# Reshaping a minibinder for a Bacillota ATPase domain

The starting design is a 63-residue helical minibinder that rests its first two helices against a histidine kinase/HSP90-like ATPase domain-containing protein from Bacillota.

Target sequence: MDNIVLKIPKKSEYMSTVRLTSSAIVNMSSFNVDEIQDIKVIISEICTFFIKNIEKYTESLEITYEIHKDKVIVEVTDLNEGQLPAINELQNDMSIMIIESLADNYTFDSENKKIIFEKIKK

Starting design: MTPEQALARHLLQHNSDAEVLKGVLRRIAQRVLGRAGATPEEIEAKIARLHRLLDEVIAAMAQ

Here is the predicted structure of the unmutated complex.
């Protein structure tokens, strides 16, 4: 299991950097092209979700990639103070729908400002 | 604005590569409509509509 950490300024202008870096990291695994594209969209969606829902921008977003033989686990944490809305307050949220649709599993930790998903290799 | 139009416009904010977004839209529709019990024909029709909407939004942005 390999573990890679990316810390990025909490600004929408860095989302292309996040997608490129994520692609490079995940492409080292044997995921197919569709899985790689889904992972990139999920990560970008999570980062954008934090930018929208936690209105403090002085600290970074931290993305942890946990590379396993048969899956990747990605954790995105907002290092700013605050907390996310409770998941039941987000049932019509487009970002949550996209994450849930494309990820194999996800965890929403509103108190710790953390969203975790996994993508299982087919 | 319809939910389909909203989804297309939302995804374009994340990525401007139309082929990538068409693939993503296909997988979302397959997952959501498959869980709802839609037939393969219904799913393909929805995908075609989503792809046309994405193309229309992209064309409008080029104006």
């Amino acid at each position: 299991m390999d573990n890679i950490v990316l810390k990025i300024p909490k600004k929408s202008e860095y989302m292309s950097t996040v997608r490129l870096t994520s692609s490079a990291i995940v492409n080292m695994s044997s995921f197919n092209v569709d899985e790689i594209q889904d992972i990139k969209v999920i990560i970008s969606e999570i980062c954008t979700f934090f930018i929208k829902n936690i209105e403090k921008y002085t600290e970074s977003l931290e993305i942890t990639y946990e590379i396993h033989k048969d899956k990747v686990i990605v954790e995105v944490t907002d290092l700013n103070e605050g907390q996310l809305p409770a998941i039941n307050e987000l049932q019509n949220d487009m970002s949550i729908m996209i994450i849930e649709s494309l990820a194999d599993n996800y965890t929403f930790d509103s108190e710790n400002k953390k969203i975790i998903f996994e993508k299982i290799k087919k | 604005m319809t939910p389909e139009q909203a989804l297309a416009r939302h995804l374009l904010q994340h990525n401007s590569d139309a082929e990538v977004l068409k693939g993503v839209l296909r997988r979302i529709a397959q997952r959501v409509l498959g869980r709802a019990g839609a037939t393969p024909e219904e799913i393909e029709a929805k995908i075609a509509r989503l792809h046309r909407l994405l193309d229309e939004v992209i064309a409008a942005m080029a104006q």

On binder helix 1, L7 lies against the target's nonpolar M94, M97 and I98, L11 joins it at I98, and H10 and H14 hydrogen-bond to target E45. On helix 2, V24 and I28 meet target L102, R27 pairs with target D34 and D38, and R31 reaches the target's backbone. All structures and outcomes here are computed, and none is confirmed by experiment.

## Round 1: N15→E

Problem: Does the N15→E variant outperform the starting design at binding?

Solution: Yes, it is predicted to, by far. Binder loop residue N15 only grazes target R19, whereas the longer, negative glutamate forms a salt bridge with target K40, which probably drives the gain. This becomes the working design.

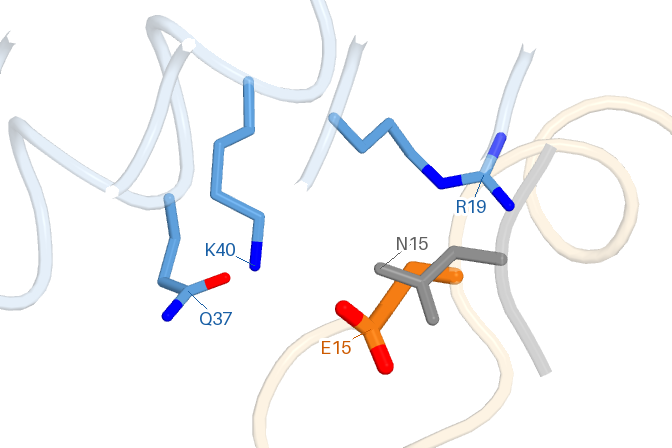
N15→E near target R19, Q37 and K40, with the old side chain gray, the new one orange and target residues blue. Throughout, dashed lines are the polar contacts of just the one model drawn; only those that persist from model to model count as bonds in the text.

## Round 2: L7→K, Q13→R, E15→D

Problem: If we make L7→K, Q13→R and E15→D, do we lose affinity?

Solution: Yes, predicted affinity falls sharply, and no reliable pose emerges. Lysine brings charge to a nonpolar patch, arginine may repel target R19, and aspartate may fall short of target K40. Any could be responsible.

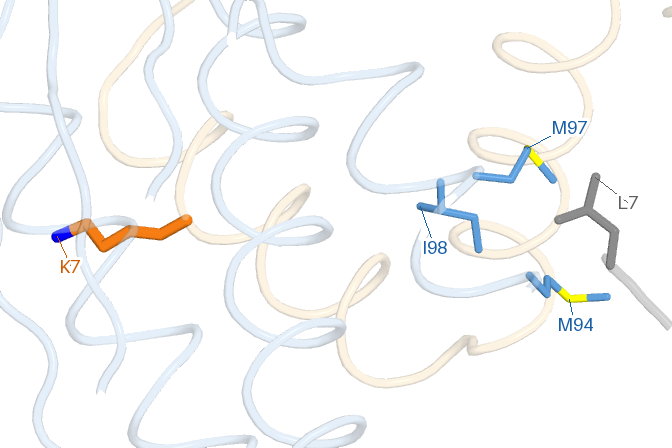
L7→K laid onto the earlier pose, beside target M94, M97 and I98.

## Round 3: P3→G, L11→W, V24→Y

Problem: True or false: P3→G, L11→W and V24→Y weaken binding.

Solution: True, modelled binding is much weaker and the placement uncertain. Large rings may crowd target I98 and L102, where leucine and valine fit, while glycine may loosen the start of helix 1.

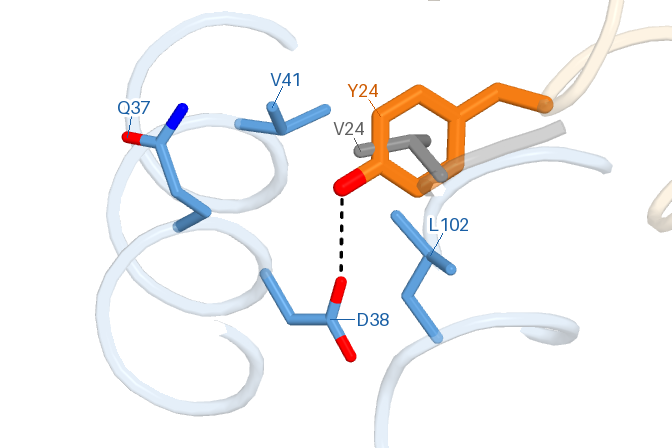
V24→Y among target Q37, D38, V41 and L102.

## Round 4: R27→Q

Problem: Would you expect R27→Q to destabilise the complex?

Solution: Yes, it is predicted to be greatly destabilised, with no dependable pose. Neutral glutamine cannot replace arginine's salt bridges to target D34 and D38, the likely cause.

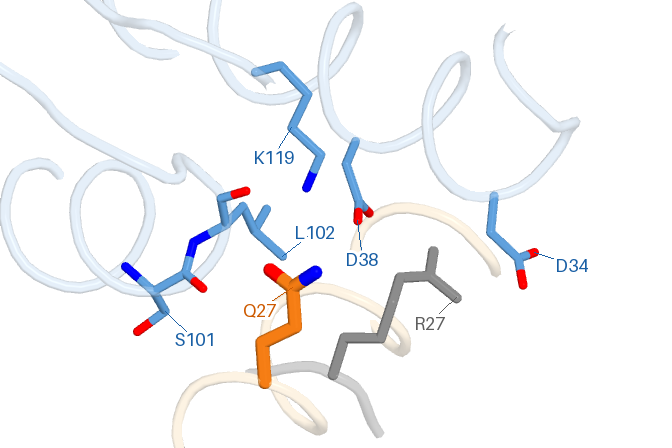
R27→Q laid onto the earlier pose, near target D34 and D38.

## Round 5: R27→K, I28→V, R31→A

Problem: Briefly: what do R27→K, I28→V and R31→A do to binding?

Solution: They impair predicted binding severely. Lysine keeps both salt bridges but sits near the target's positive K119, valine loses isoleucine's contact with target L102, and alanine gives up arginine's hydrogen bonds to the target backbone. Keeping the bridges is not enough in this combination.

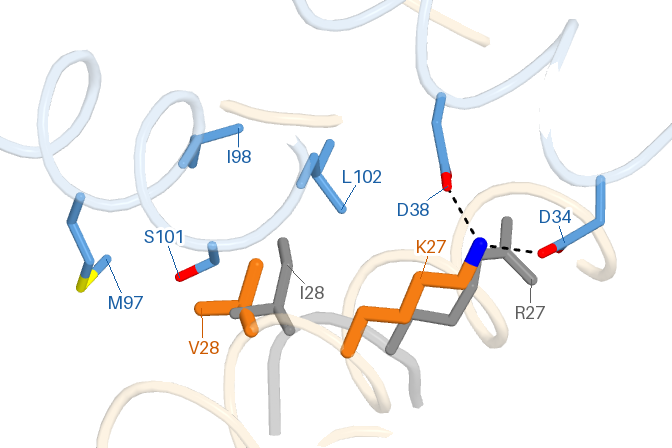
R27→K and I28→V with target D34, D38, I98 and L102.

## Round 6: H10→E, H14→D, V32→H

Problem: Does the variant with H10→E, H14→D and V32→H outperform the working design?

Solution: No, they are predicted to perform alike, so the working design stands. Both new acids sit near target E45 without the histidines' hydrogen bonds to it. Binder D14 still bonds to target R19 and S44, and H32, like valine, touches target M97, which may explain the tolerance.

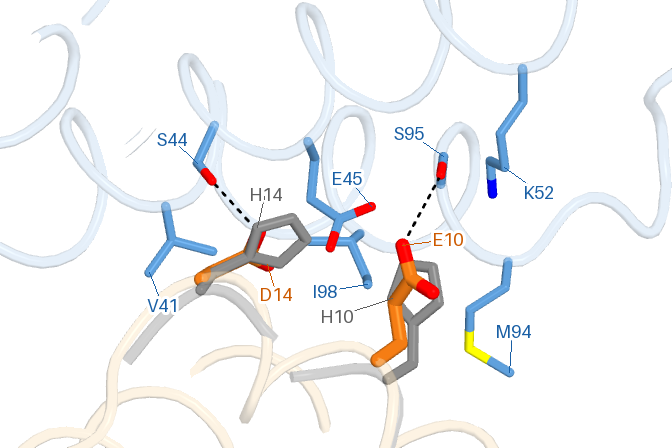
H14→D and H10→E near target S44, E45 and M94.

## Round 7: R27→E

Problem: If we make R27→E, do we lose affinity?

Solution: Yes, computed affinity drops steeply, and the binder has no clear placement. Reversing the charge probably turns attraction to target D34 and D38 into repulsion.

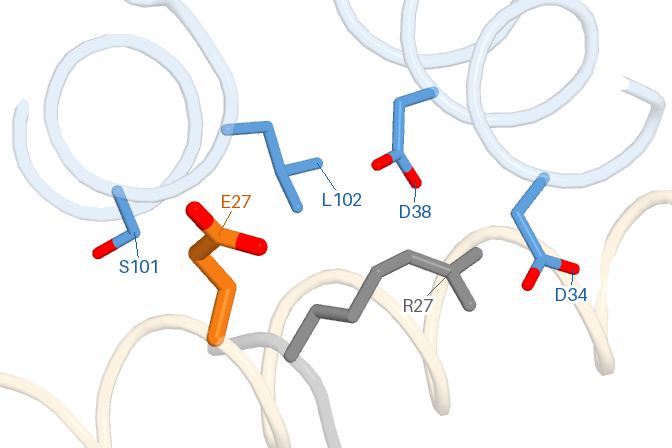
R27→E laid onto the earlier pose, beside target D34 and D38.

## Round 8: L7→I, H14→K, R31→S

Problem: True or false: L7→I, H14→K and R31→S make a weaker binder.

Solution: True, it is predicted to be far weaker, without a trustworthy pose. Lysine may disrupt histidine's bonds to target S44 and E45, serine may not reach the target backbone, and isoleucine may fit the nonpolar patch differently. Their effects cannot be separated.

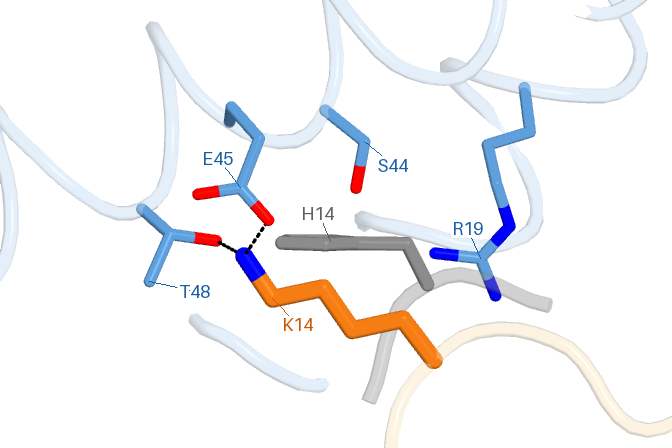
H14→K among target R19, S44, E45 and T48.

## Round 9: R27→A

Problem: Would you expect R27→A to destabilise the complex?

Solution: Yes, strong destabilisation is predicted, and the pose is unresolved. Alanine adds no repulsion, suggesting that simply losing arginine's contacts with target D34 and D38 is costly.

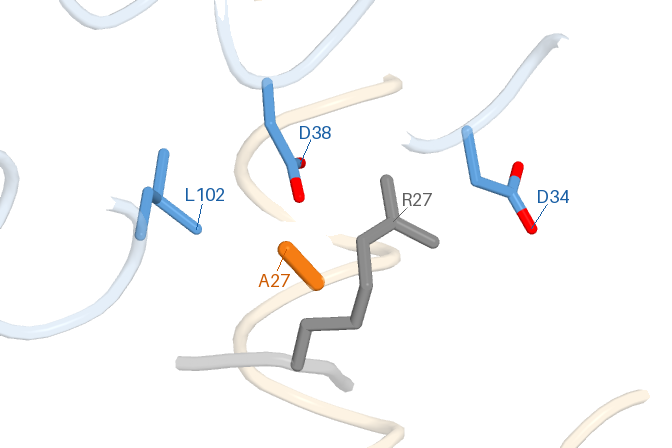
R27→A near target D34, D38 and L102.

## Round 10: R27→G

Problem: Briefly: R27→G and binding?

Solution: It greatly impairs modelled binding, leaving no convincing pose. Glycine offers the target's two aspartates no side chain and may also weaken binder helix 2.

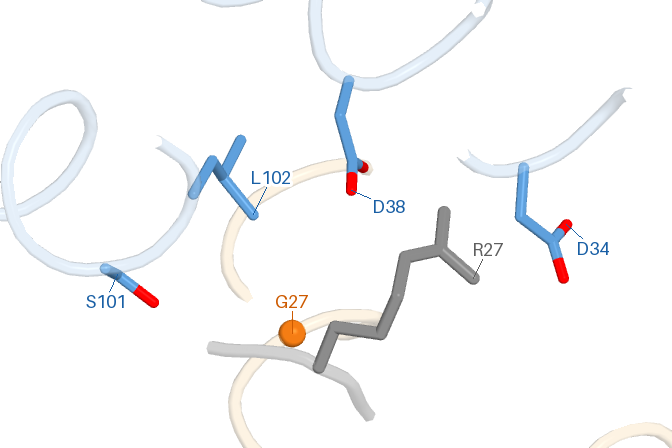
R27→G near target D34, D38, S101 and L102.

## Round 11: H10→E

Problem: Does H10→E alone outperform the working design at binding?

Solution: Yes, it is predicted to, and the change is carried forward. Glutamate loses the hydrogen bond to target E45 but adds contact with target I98, while binder A6 meets target M94. Packing may outweigh the nearby like charge, though the contacts do not fully explain the gain.

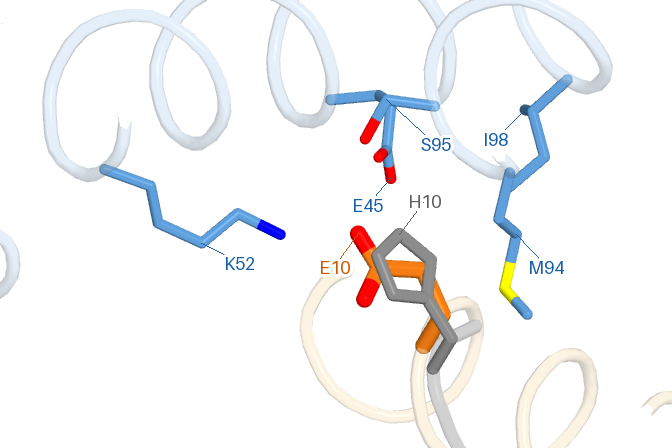
H10→E beside target E45, K52, M94 and I98.

## Round 12: R27→M

Problem: If we make R27→M, do we lose affinity?

Solution: Yes, expected affinity falls a long way, and no firm pose is found. Methionine is long but uncharged, so length alone seems insufficient opposite target D34 and D38.

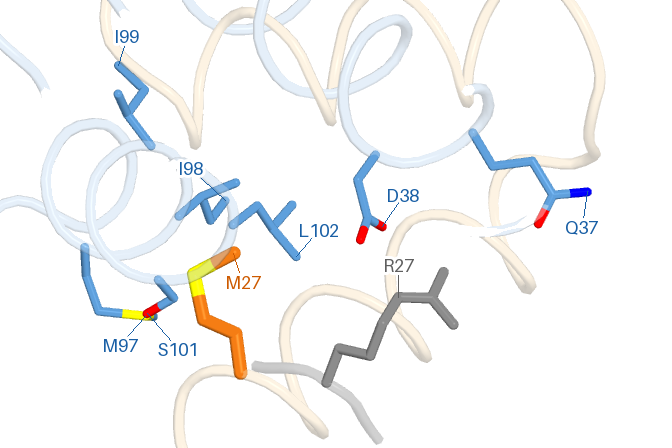
R27→M laid onto the earlier pose, near target Q37, D38 and L102.

## Round 13: V32→K

Problem: True or false: V32→K weakens binding.

Solution: True, predicted binding becomes much weaker. This helix 2 position still touches target M97, but binder R35 loses its salt bridge to target E100, while binder R31 gains one to target D104 and nears target K119. The added charge may unsettle the neighbouring arginines.

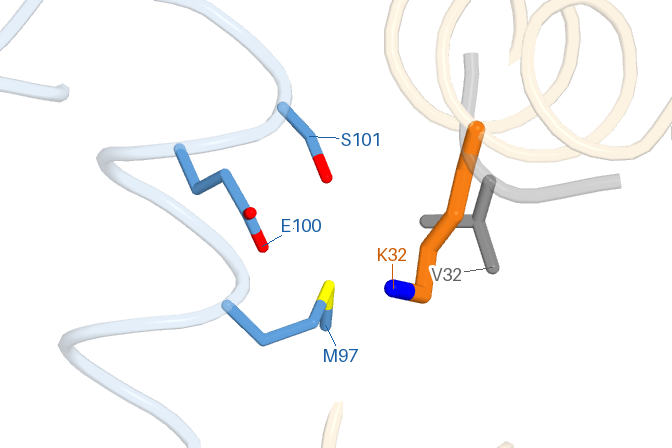
V32→K beside target M97, E100 and S101.

## Round 14: A38→S

Problem: Would you expect A38→S to destabilise the complex?

Solution: No, computed stability stays about the same. Neither residue makes lasting target contact from this binder loop, and the working design keeps alanine.

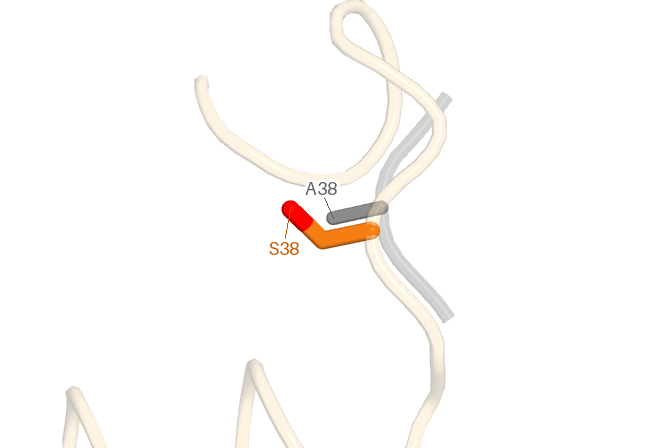
A38→S, with no target residue close enough to be drawn.

## Round 15: R31→Y, R49→E, L53→A

Problem: Briefly: what do R31→Y, R49→E and L53→A do to binding?

Solution: They improve predicted binding, and all three are kept. Tyrosine trades arginine's bonds to the backbone of target S101 and A103 for a hydrogen bond and packing with target E100, still touching S101. The two helix 3 positions make no consistent target contact but could act through the fold, so the credit stays with the group.

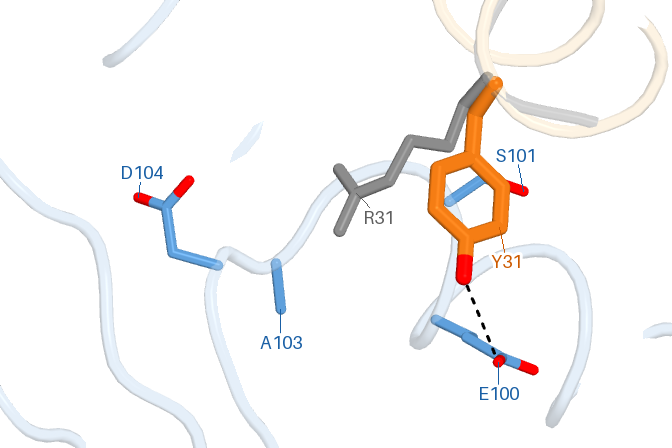
R31→Y near target E100, S101, A103 and D104.

## Round 16: R35→Q

Problem: Does the R35→Q variant outperform the working design?

Solution: No, it is predicted to underperform badly. Arginine on helix 2 forms a salt bridge with target E100, whereas glutamine finds no steady partner, suggesting that the charge pair matters.

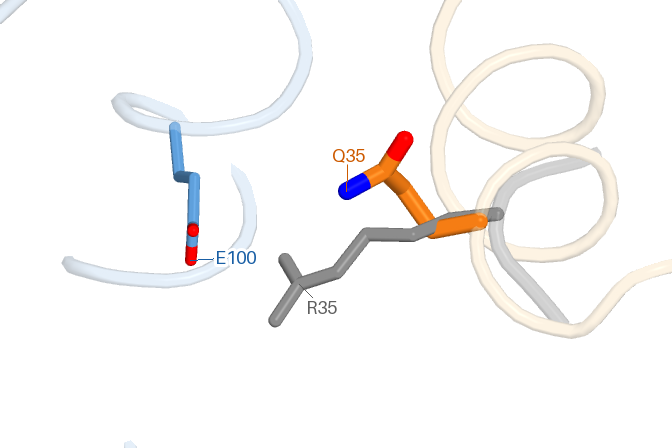
R35→Q beside target E100.

## Round 17: L7→F, E10→Q, Q13→F

Problem: If we make L7→F, E10→Q and Q13→F, do we lose affinity?

Solution: Yes, modelled affinity falls heavily. Binder F7 keeps leucine's partners, Q10 replaces a like-charge pairing with hydrogen bonds to target E45 and S95, and F13 goes from a glancing contact to resting on target M15 and T48. These plausible contacts do not explain the loss.

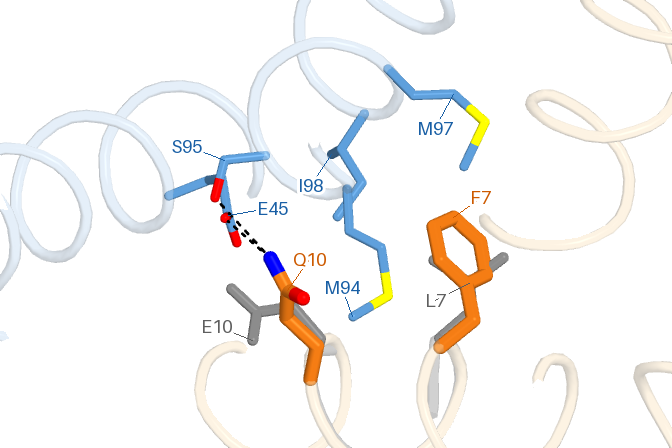
E10→Q and L7→F with target E45, M94, S95, M97 and I98.

## Round 18: V20→I

Problem: True or false: V20→I makes a weaker binder.

Solution: False; predicted binding barely shifts. Both side chains lean on target Q37 from helix 2, so the extra carbon appears to add little, and valine stays.

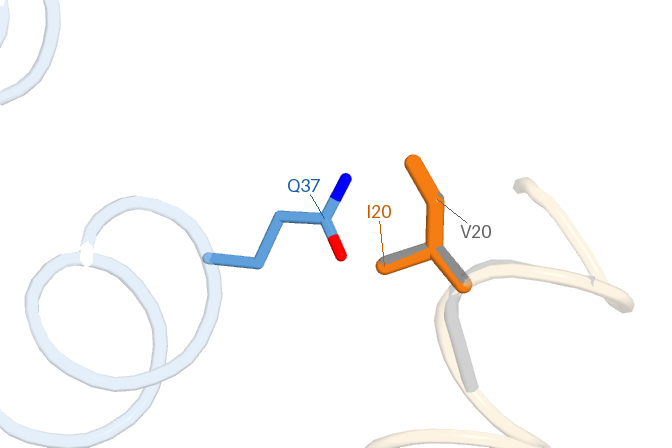
V20→I beside target Q37.

## What the target wants

The best design comes from round 15 and carries H10→E, N15→E, R31→Y, R49→E and L53→A. It is predicted to bind far better than the start, with a confidently modelled interface.

Final design: MTPEQALARELLQHESDAEVLKGVLRRIAQYVLGRAGATPEEIEAKIAELHRALDEVIAAMAQ

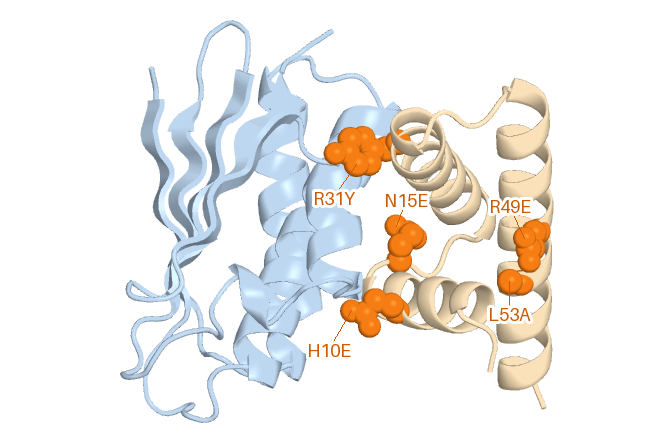
The final complex, with the target pale blue, the binder pale orange and side chains that differ from the start as orange spheres.

The predictions favor well-placed charges on the binder: R27 against target D34 and D38, R35 against target E100, and E15 against target K40. They also prefer glutamate to histidine at position 10, and favor Y31 in company with E49 and A53.

The favored design keeps aliphatic side chains at binder positions 7, 11, 24, 28 and 32, covering target M94, M97, I98 and L102, with H14 hydrogen-bonding to target S44 and E45. Binder positions 20 and 38 tolerate the small changes tried.

The predictions argue most clearly against replacing R27, neutralising R35 or putting lysine at position 32. Charge or large rings at the other aliphatic positions also look risky, though that evidence comes only from combined changes.